Fitting a minibinder to a Bacillus EndoU protein

The site on this EndoU domain-containing protein from Bacillus poses two chemical problems at once. Its strands expose leucine and tyrosine side chains, while the surrounding loops are rich in charged residues. A binder has to cover the greasy surface without stranding those charges away from water.

The target sequence is: MSNIYQEIWDADMLGNGIQPTFNKDNVDNNKGYVLVEPTKVRTKEEKQDHMLIKEVHIPNSKIQSYDLVKKLFNNFFLNPHLREDNTVEEQKEVDELLKYAIQSNPMKLCRTFVETRKGTSLSDEQWYTYLHNIWFLQFNSKSGVNLSGFEHVFVGEKKKKGSSLNGYHFWYKYYLEDQLGENDKITYLGPRDKNSVPDVITFAFTLEASDAQTDSTLLYKPKGGFFIGISPEGLLALGAARFADTLSEHHTIELNNQNYDLVLYSFGKRSMRTFFPMYQ

The starting minibinder, 90 residues long, is: GKPMTKESKEFIEFLKEFIKSDEGNELPAIKEVAKSLLAELEKAKTEDEFEKIIDEESKSINKQYAAAVFALLYAFLKKRGLIDDDDDNF

Co-folded model of the target and the binder:
């Protein structure tokens, strides 16, 4: 078995993934790009904010999964101790995303990897249920109620008391919250590591977060980390493959000739608590 | 004016420690803000002067600077156990 993480990444970049880059010199507009600039924070005399993600071009042919995943972002309370209603419409949104994701090449590679590890084929219904449990099966813990891996990784959560941002490991949600005007909620606080390639960026930031139940509050993320440009289904596939590979909390992977610690915390043996990359 | 409080003096010491720490070395942009903030706070002789500097630096028109000051204040309070921190984060 070769490198499942590289296979998923490569398949995603040929699919709905958007190639990350430090410069636009050789970009293909038909494939899109994510332009990133993980530079040092400027001095206090400088009045303009620095944006980690400078530009995003997503071709129309790739946009559907991003539109599907966005429908889920407002289904979660910022305060993780508030019990969310799990409405029929919210279930439809999850089903739409997962059914779309399952047909993608990244997820097909993930499925083959999981079936090989299990030593058996799964029916389509068993595969759907397996993925749904990993990402969406809710659990209660000291950190909150009705938590899920999807909420933690894709959406992020406030701590009960304090100003830390938990989770929040999806580059596209970061991009959507770092726009001009009313969507200008991010303040970039500079790199945490060398960030020598654009594929994985680690850094610090603050998020001005609110929802219908929580007045605006400033949250600090000292160790943010993203797979830059990965599609929603690509990230779902990477996490599921990581979950099936080993439940050890730390696992070294190689991606694009760089080594990362691909961190995973699970809740029991069926569902994810968190998943994100770190430099070693 | 009133002399600086124990808490204010402890924050100054926290900044000195952060600047030399592994955490500070991993966050070079925040470390540079810590150095700048420390330089200003070392000018304060009274608690009123200390509080004025913190207020001004926290309200800097440079959003990145102000956010880094917030991050440093948060880290100090967390280290002292003055704000709630459930350890279930990542």
């Amino acid at each position: 078995m070769s490198n499942i993480y590289q296979e998923i990444w490569d398949a995603d970049m040929l699919g709905n993934g958007i190639q990350p880059t430090f410069n636009k010199d050789n970009v293909d507009n038909n494939k899109g790009y994510v332009l990133v600039e993980p530079t040092k924070v400027r001095t206090k005399e400088e009045k303009q904010d620095h944006m980690l993600i400078k530009e995003v071009h997503i071709p129309n042919s790739k946009i559907q999964s991003y539109d599907l995943v966005k429908k889920l972002f407002n289904n979660f309370f910022l305060n993780p101790h508030l019990r969310e209603d799990n409405t029929v419409e919210e279930q439809k949104e999850v089903d739409e995303l997962l059914k779309y994701a399952i047909q993608s090449n990244p997820m097909k590679l993930c499925r083959t990897f999981v079936e090989t590890r299990k030593g058996t084929s799964l029916s389509d219904e068993q595969w759907y249920t397996y993925l749904h449990n990993i990402w969406f099966l809710q659990f209660n813990s000291k950190s909150g109620v009705n938590l899920s891996g999807f909420e933690h990784v894709f959406v992020g959560e406030k701590k009960k008391k304090g100003s830390s941002l938990n989770g929040y490991h999806f580059w596209y949600k970061y991009y959507l919250e770092d726009q001009l005007g009313e969507n200008d909620k991010i303040t970039y606080l500079g790199p945490r590591d060398k960030n020598s390639v654009p594929d994985v960026i680690t850094f610090a930031f603050t998020l001005e977060a609110s929802d219908a139940q929580t007045d605006s509050t400033l949250l600090y993320k000292p160790k943010g980390g993203f797979f830059i440009g990965i599609s929603p289904e690509g990230l779902l596939a990477l996490g599921a493959a990581r979950f099936a590979d080993t439940l050890s909390e730390h696992h070294t992977i190689e991606l694009n000739n760089q080594n990362y610690d691909l961190v995973l915390y699970s809740f029991g043996k069926r569902s994810m608590r968190t998943f994100f990359p770190m430099y070693q | 004016g009133k002399p600086m409080t124990k808490e204010s003096k402890e924050f100054i010491e926290f900044l000195k420690e952060f600047i030399k720490s592994d955490e500070g070395n991993e966050l070079p942009a925040i470390k540079e803000v810590a150095k700048s903030l420390l330089a200003e706070l070392e000018k304060a002789k009274t608690e009123d002067e200390f509080e004025k500097i913190i207020d001004e630096e926290s309200k800097s028109i440079n959003k990145q600077y102000a956010a880094a000051v917030f991050a440093l204040l948060y880290a100090f309070l967390k280290k002292r156990g003055l704000i709630d921190d459930d350890d279930d984060n990542f």

All structures and binding outcomes here come from a prediction model, not from measurement. Each design mutates the binder and is compared with the best design so far.

Phe70→Leu is predicted to destabilize the complex. In the binder's fifth helix, Phe70 rests against target Leu218, which leucine hardly reaches. The smaller side chain probably covers too little of this nonpolar spot, and phenylalanine stays.

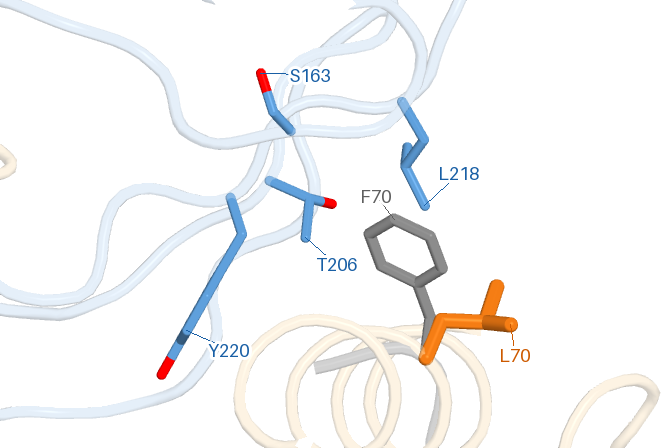
Phe70→Leu, with the old side chain gray, the new one orange, and target residues including Leu218 and Tyr220 blue. Each close-up shows one of several predicted models, with close polar atoms joined by dashes; the text goes by what most predictions agree on, which may be fewer bonds.

Tyr74→Arg is strongly disfavored by the calculation. The tyrosine, a turn further along that helix, lies against target Ser163 and hydrogen bonds to Ser164. With arginine the binder cannot be placed reliably, so a need for the ring is only an inference.

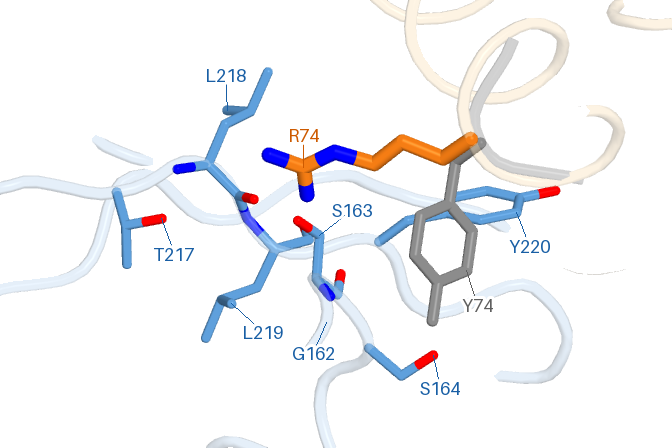
Tyr74→Arg, overlaid on the earlier design's pose, near target Ser163, Ser164 and Tyr220.

Ala68→Lys comes out far behind in the prediction. This fifth-helix alanine just grazes target Leu189, and the lysine version has no dependable bound structure. A long, charged side chain may be hard to accommodate beside that leucine.

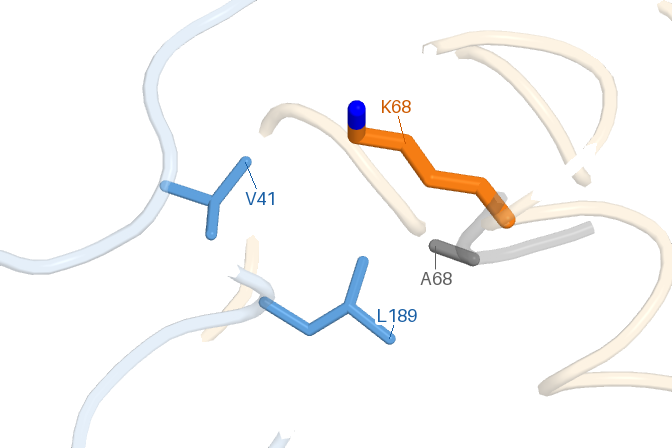
Ala68→Lys beside target Val41 and Leu189.

Lys78→Glu leaves the prediction about level. Binder Lys78, late in the fifth helix, sits near the like charge of target Lys159. Glutamate should relieve that repulsion, but it makes little contact and forms no salt bridge. The starting sequence remains the best design so far.

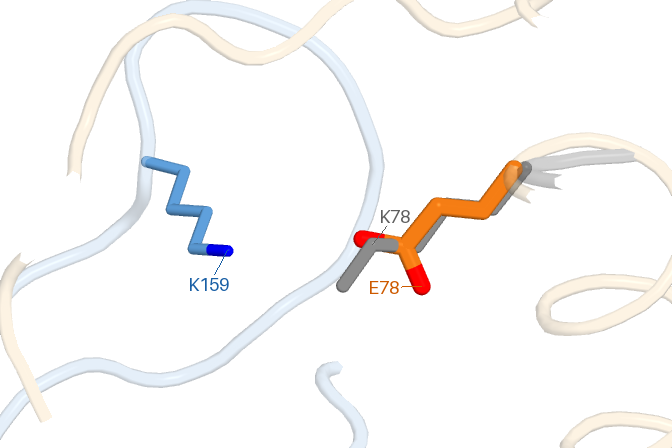
Lys78→Glu near target Lys159.

Lys2→Arg + Ser36→Asp + Phe90→Ile is predicted to stabilize the complex, and all three mutations are carried forward. Neither Arg2, in a loop, nor Asp36, in the third helix, makes a lasting target contact at this stage. At the binder's tail, Ile90 keeps the phenylalanine's packing against target Tyr265 and Phe276 and adds Thr274, while its backbone hydrogen bonds shift from target His152 and Gly167 to His169 and Thr274. A reseated tail could explain the gain, but no mutation is tested alone.

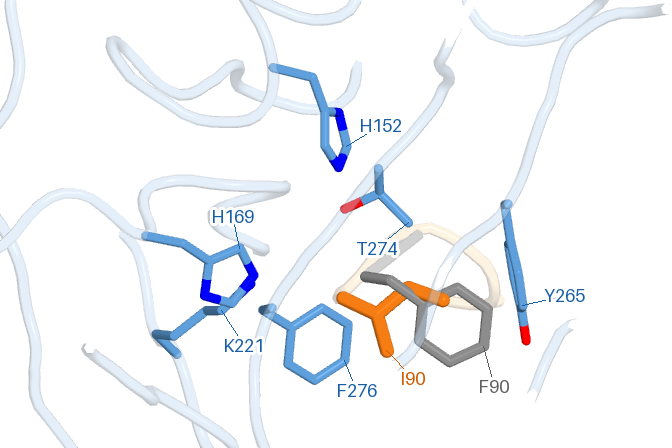
Phe90→Ile among target His152, His169, Tyr265, Thr274 and Phe276.

With Ala71→Ile, the design is predicted to bind much more weakly. The fifth-helix alanine sits against target Tyr220, and isoleucine also reaches Leu189 and Thr206. However, binder Ile30 loses target Leu189, and binder Tyr74 loses target Tyr220. The extra bulk seems to displace its neighbors, so alanine is retained.

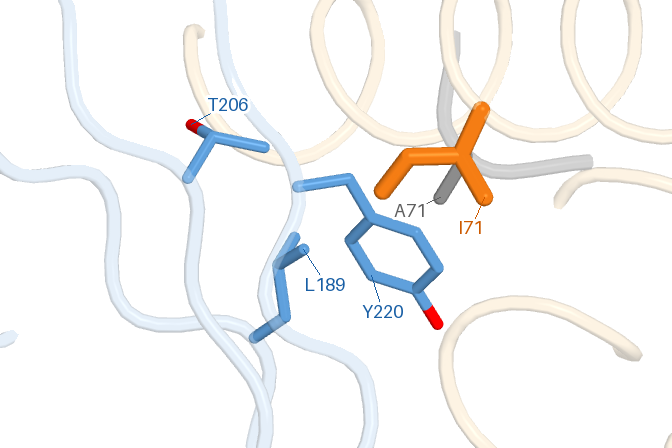
Ala71→Ile facing target Leu189, Thr206 and Tyr220.

Ala29→Val is favored by the calculation and joins the best design so far. This third-helix position trades contact with target Val41 for Leu189 and Gly190. Elsewhere, binder Ala67 gains target Thr206, and binder Gln64 exchanges target Val41 for Arg42 and Asp49. A modestly larger nonpolar group plausibly settles both helices onto the strands.

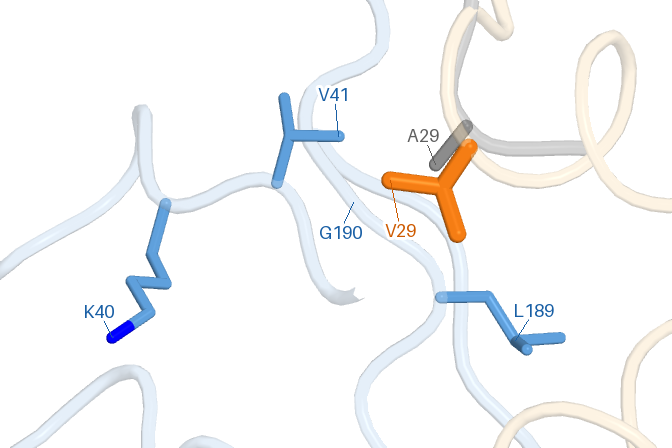
Ala29→Val with target Lys40, Val41, Leu189 and Gly190.

Val29→Leu + Phe70→Leu + Ala71→Ile is predicted to destabilize the complex greatly and is dropped. Leu29 touches the same target residues as valine. Leu70 gives up the ring's packing against target Ser163, Leu218 and Tyr220, while Ile71 reaches target Thr206 and binder Ala67 loses both Thr206 and Leu189. The mutations at 70 and 71 were each disfavored alone, so Leu29 cannot be judged separately.

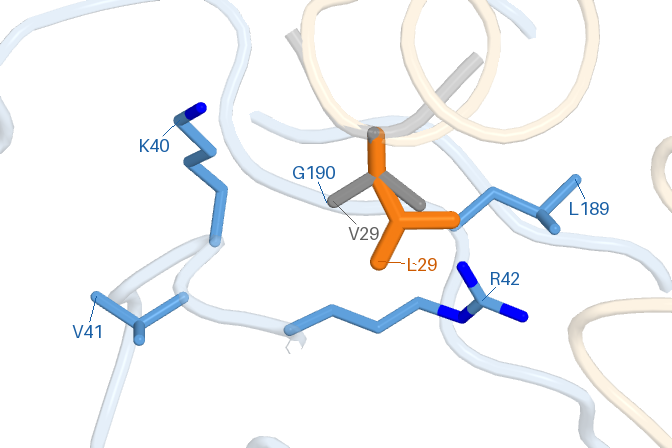
Val29→Leu near target Val41, Arg42, Leu189 and Gly190.

Leu27→Phe comes out behind in the prediction. From a binder loop, leucine leans on target Arg192. Phenylalanine keeps that contact and adds target Ala204 and Pro222, while binder Gln64 loses target Arg42. These contacts do not clearly explain the setback, and leucine stays.

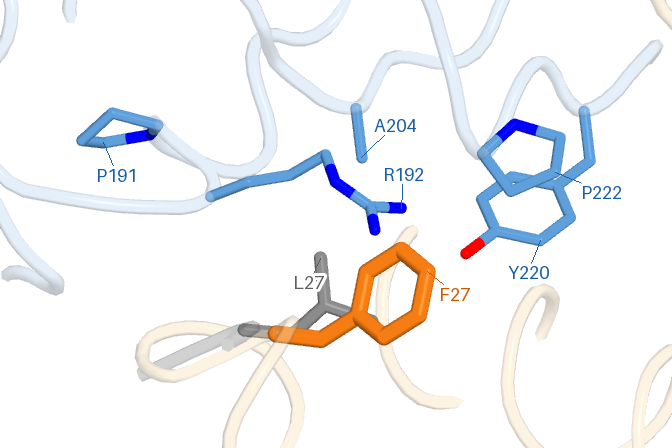
Leu27→Phe beside target Arg192, Ala204 and Pro222.

Ala75→Tyr is predicted to bind more tightly and is kept. The fifth-helix alanine has no consistent target partner, whereas tyrosine lies against target Tyr220 and hydrogen bonds to both Tyr220 and Arg192. A ring tipped with a hydroxyl appears well suited to this partly polar surface. Binder Glu32 and Val33 also gain contact with target Arg42.

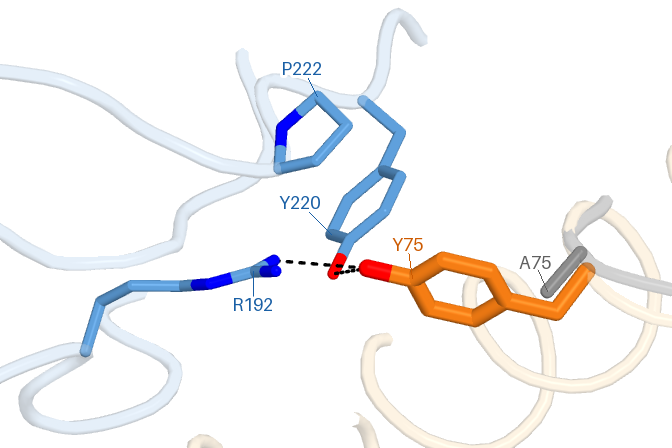
Ala75→Tyr with target Arg192, Tyr220 and Pro222.

The calculation disfavors Phe70→Ala. The binder's ring spans target Ser163, Leu218 and Tyr220, but alanine only brushes Leu218. As with leucine here, lost packing is the likely cost, and phenylalanine remains.

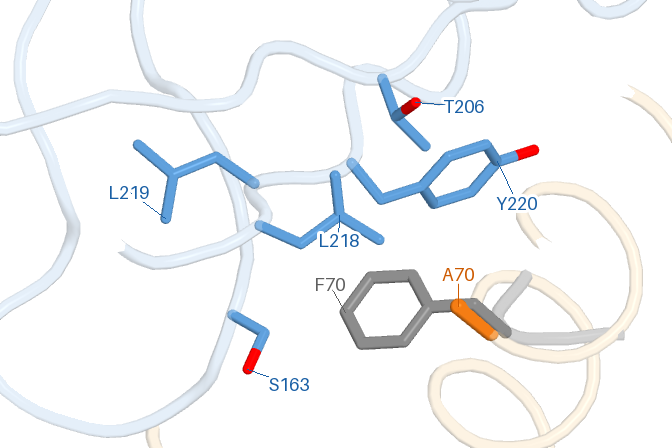
Phe70→Ala opposite target Ser163, Leu218 and Tyr220.

Gln64→Asn falls far behind in the prediction. Near the start of the fifth helix, glutamine hydrogen bonds to the backbones of target Thr43 and Tyr188, linking a loop to a strand. Asparagine keeps only the Tyr188 bond, and binder Glu32 and Val33 lose target Arg42. One carbon shorter, it probably cannot span the gap, so glutamine is kept.

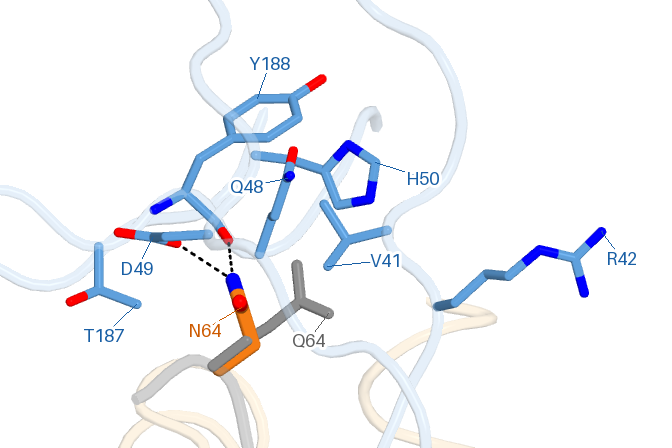
Gln64→Asn among target Val41, Arg42, Asp49 and Tyr188.

Glu26→Val is predicted to bind more weakly and is set aside. In the second helix, glutamate forms a salt bridge with target Arg192. Valine instead touches target Arg192 and Asp193 and makes a backbone hydrogen bond to the latter. That apparently fails to repay the lost charge pair, although binder Glu32, Val33 and Asp36 also lose target Arg42, which may contribute.

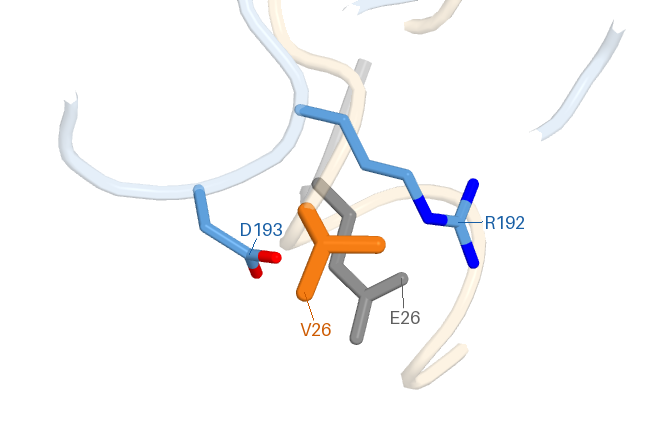
Glu26→Val next to target Arg192 and Asp193.

Leu27→Phe, now in a binder carrying Tyr75, is strongly disfavored by the calculation. The ring keeps leucine's contact with target Arg192 and adds Ala204, but binder Glu23 loses its salt bridge to Arg192, and binder Val29 and Glu32 lose target Lys40 and Arg42. Both results with phenylalanine would fit a ring that nudges the binder out of position.

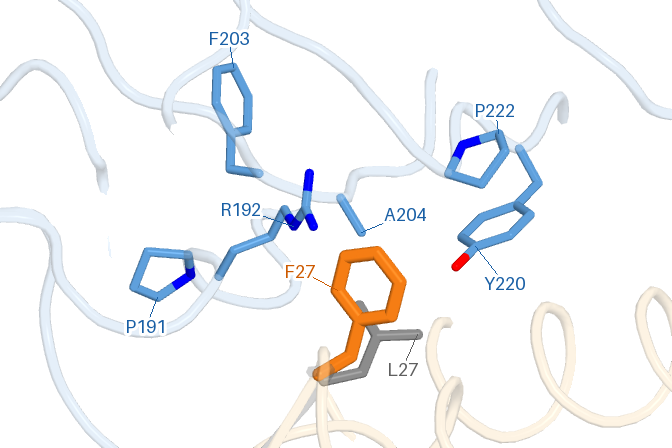
Leu27→Phe near target Arg192, Ala204 and Tyr220.

The best design overall carries Lys2→Arg + Ala29→Val + Ser36→Asp + Ala75→Tyr + Phe90→Ile. It comes out far ahead of the start in the prediction, and its interface is modelled with confidence.

Its sequence is: GRPMTKESKEFIEFLKEFIKSDEGNELPVIKEVAKDLLAELEKAKTEDEFEKIIDEESKSINKQYAAAVFALLYYFLKKRGLIDDDDDNI

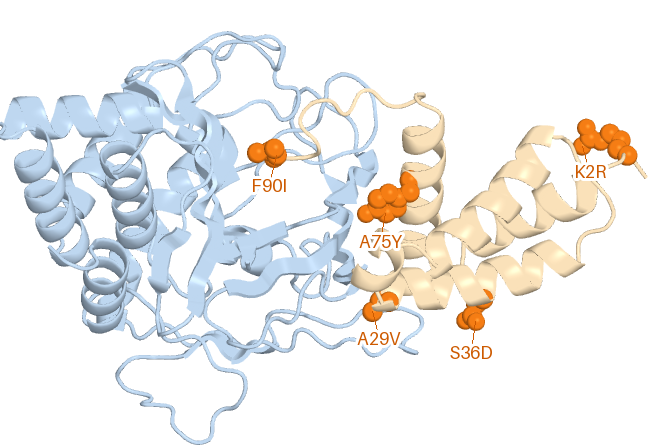
The final complex, with the target pale blue, the binder pale orange and side chains that differ from the start as orange spheres.

The predictions favor a binder that covers target Leu189, Leu218 and Tyr220 with carefully sized side chains. On the binder, that means valine at 29, isoleucine at 30, small alanines at 67 and 71, and aromatic rings at 70, 74 and 75. Around this core, they favor binder Gln64 for its reach to the target backbone, and Glu23, Glu26, Leu27 and the Tyr75 hydroxyl as partners for target Arg192. At the tail, binder Ile90 rests against target Phe276, though its own contribution is unresolved.

The changes to avoid are shrinking binder positions 64 or 70, adding bulk at 27 or 71, placing a long positive side chain at 68 or 74, and trading the acid at 26 for a nonpolar group. On this surface, a side chain that gains contacts can still be disfavored when its neighbors lose theirs.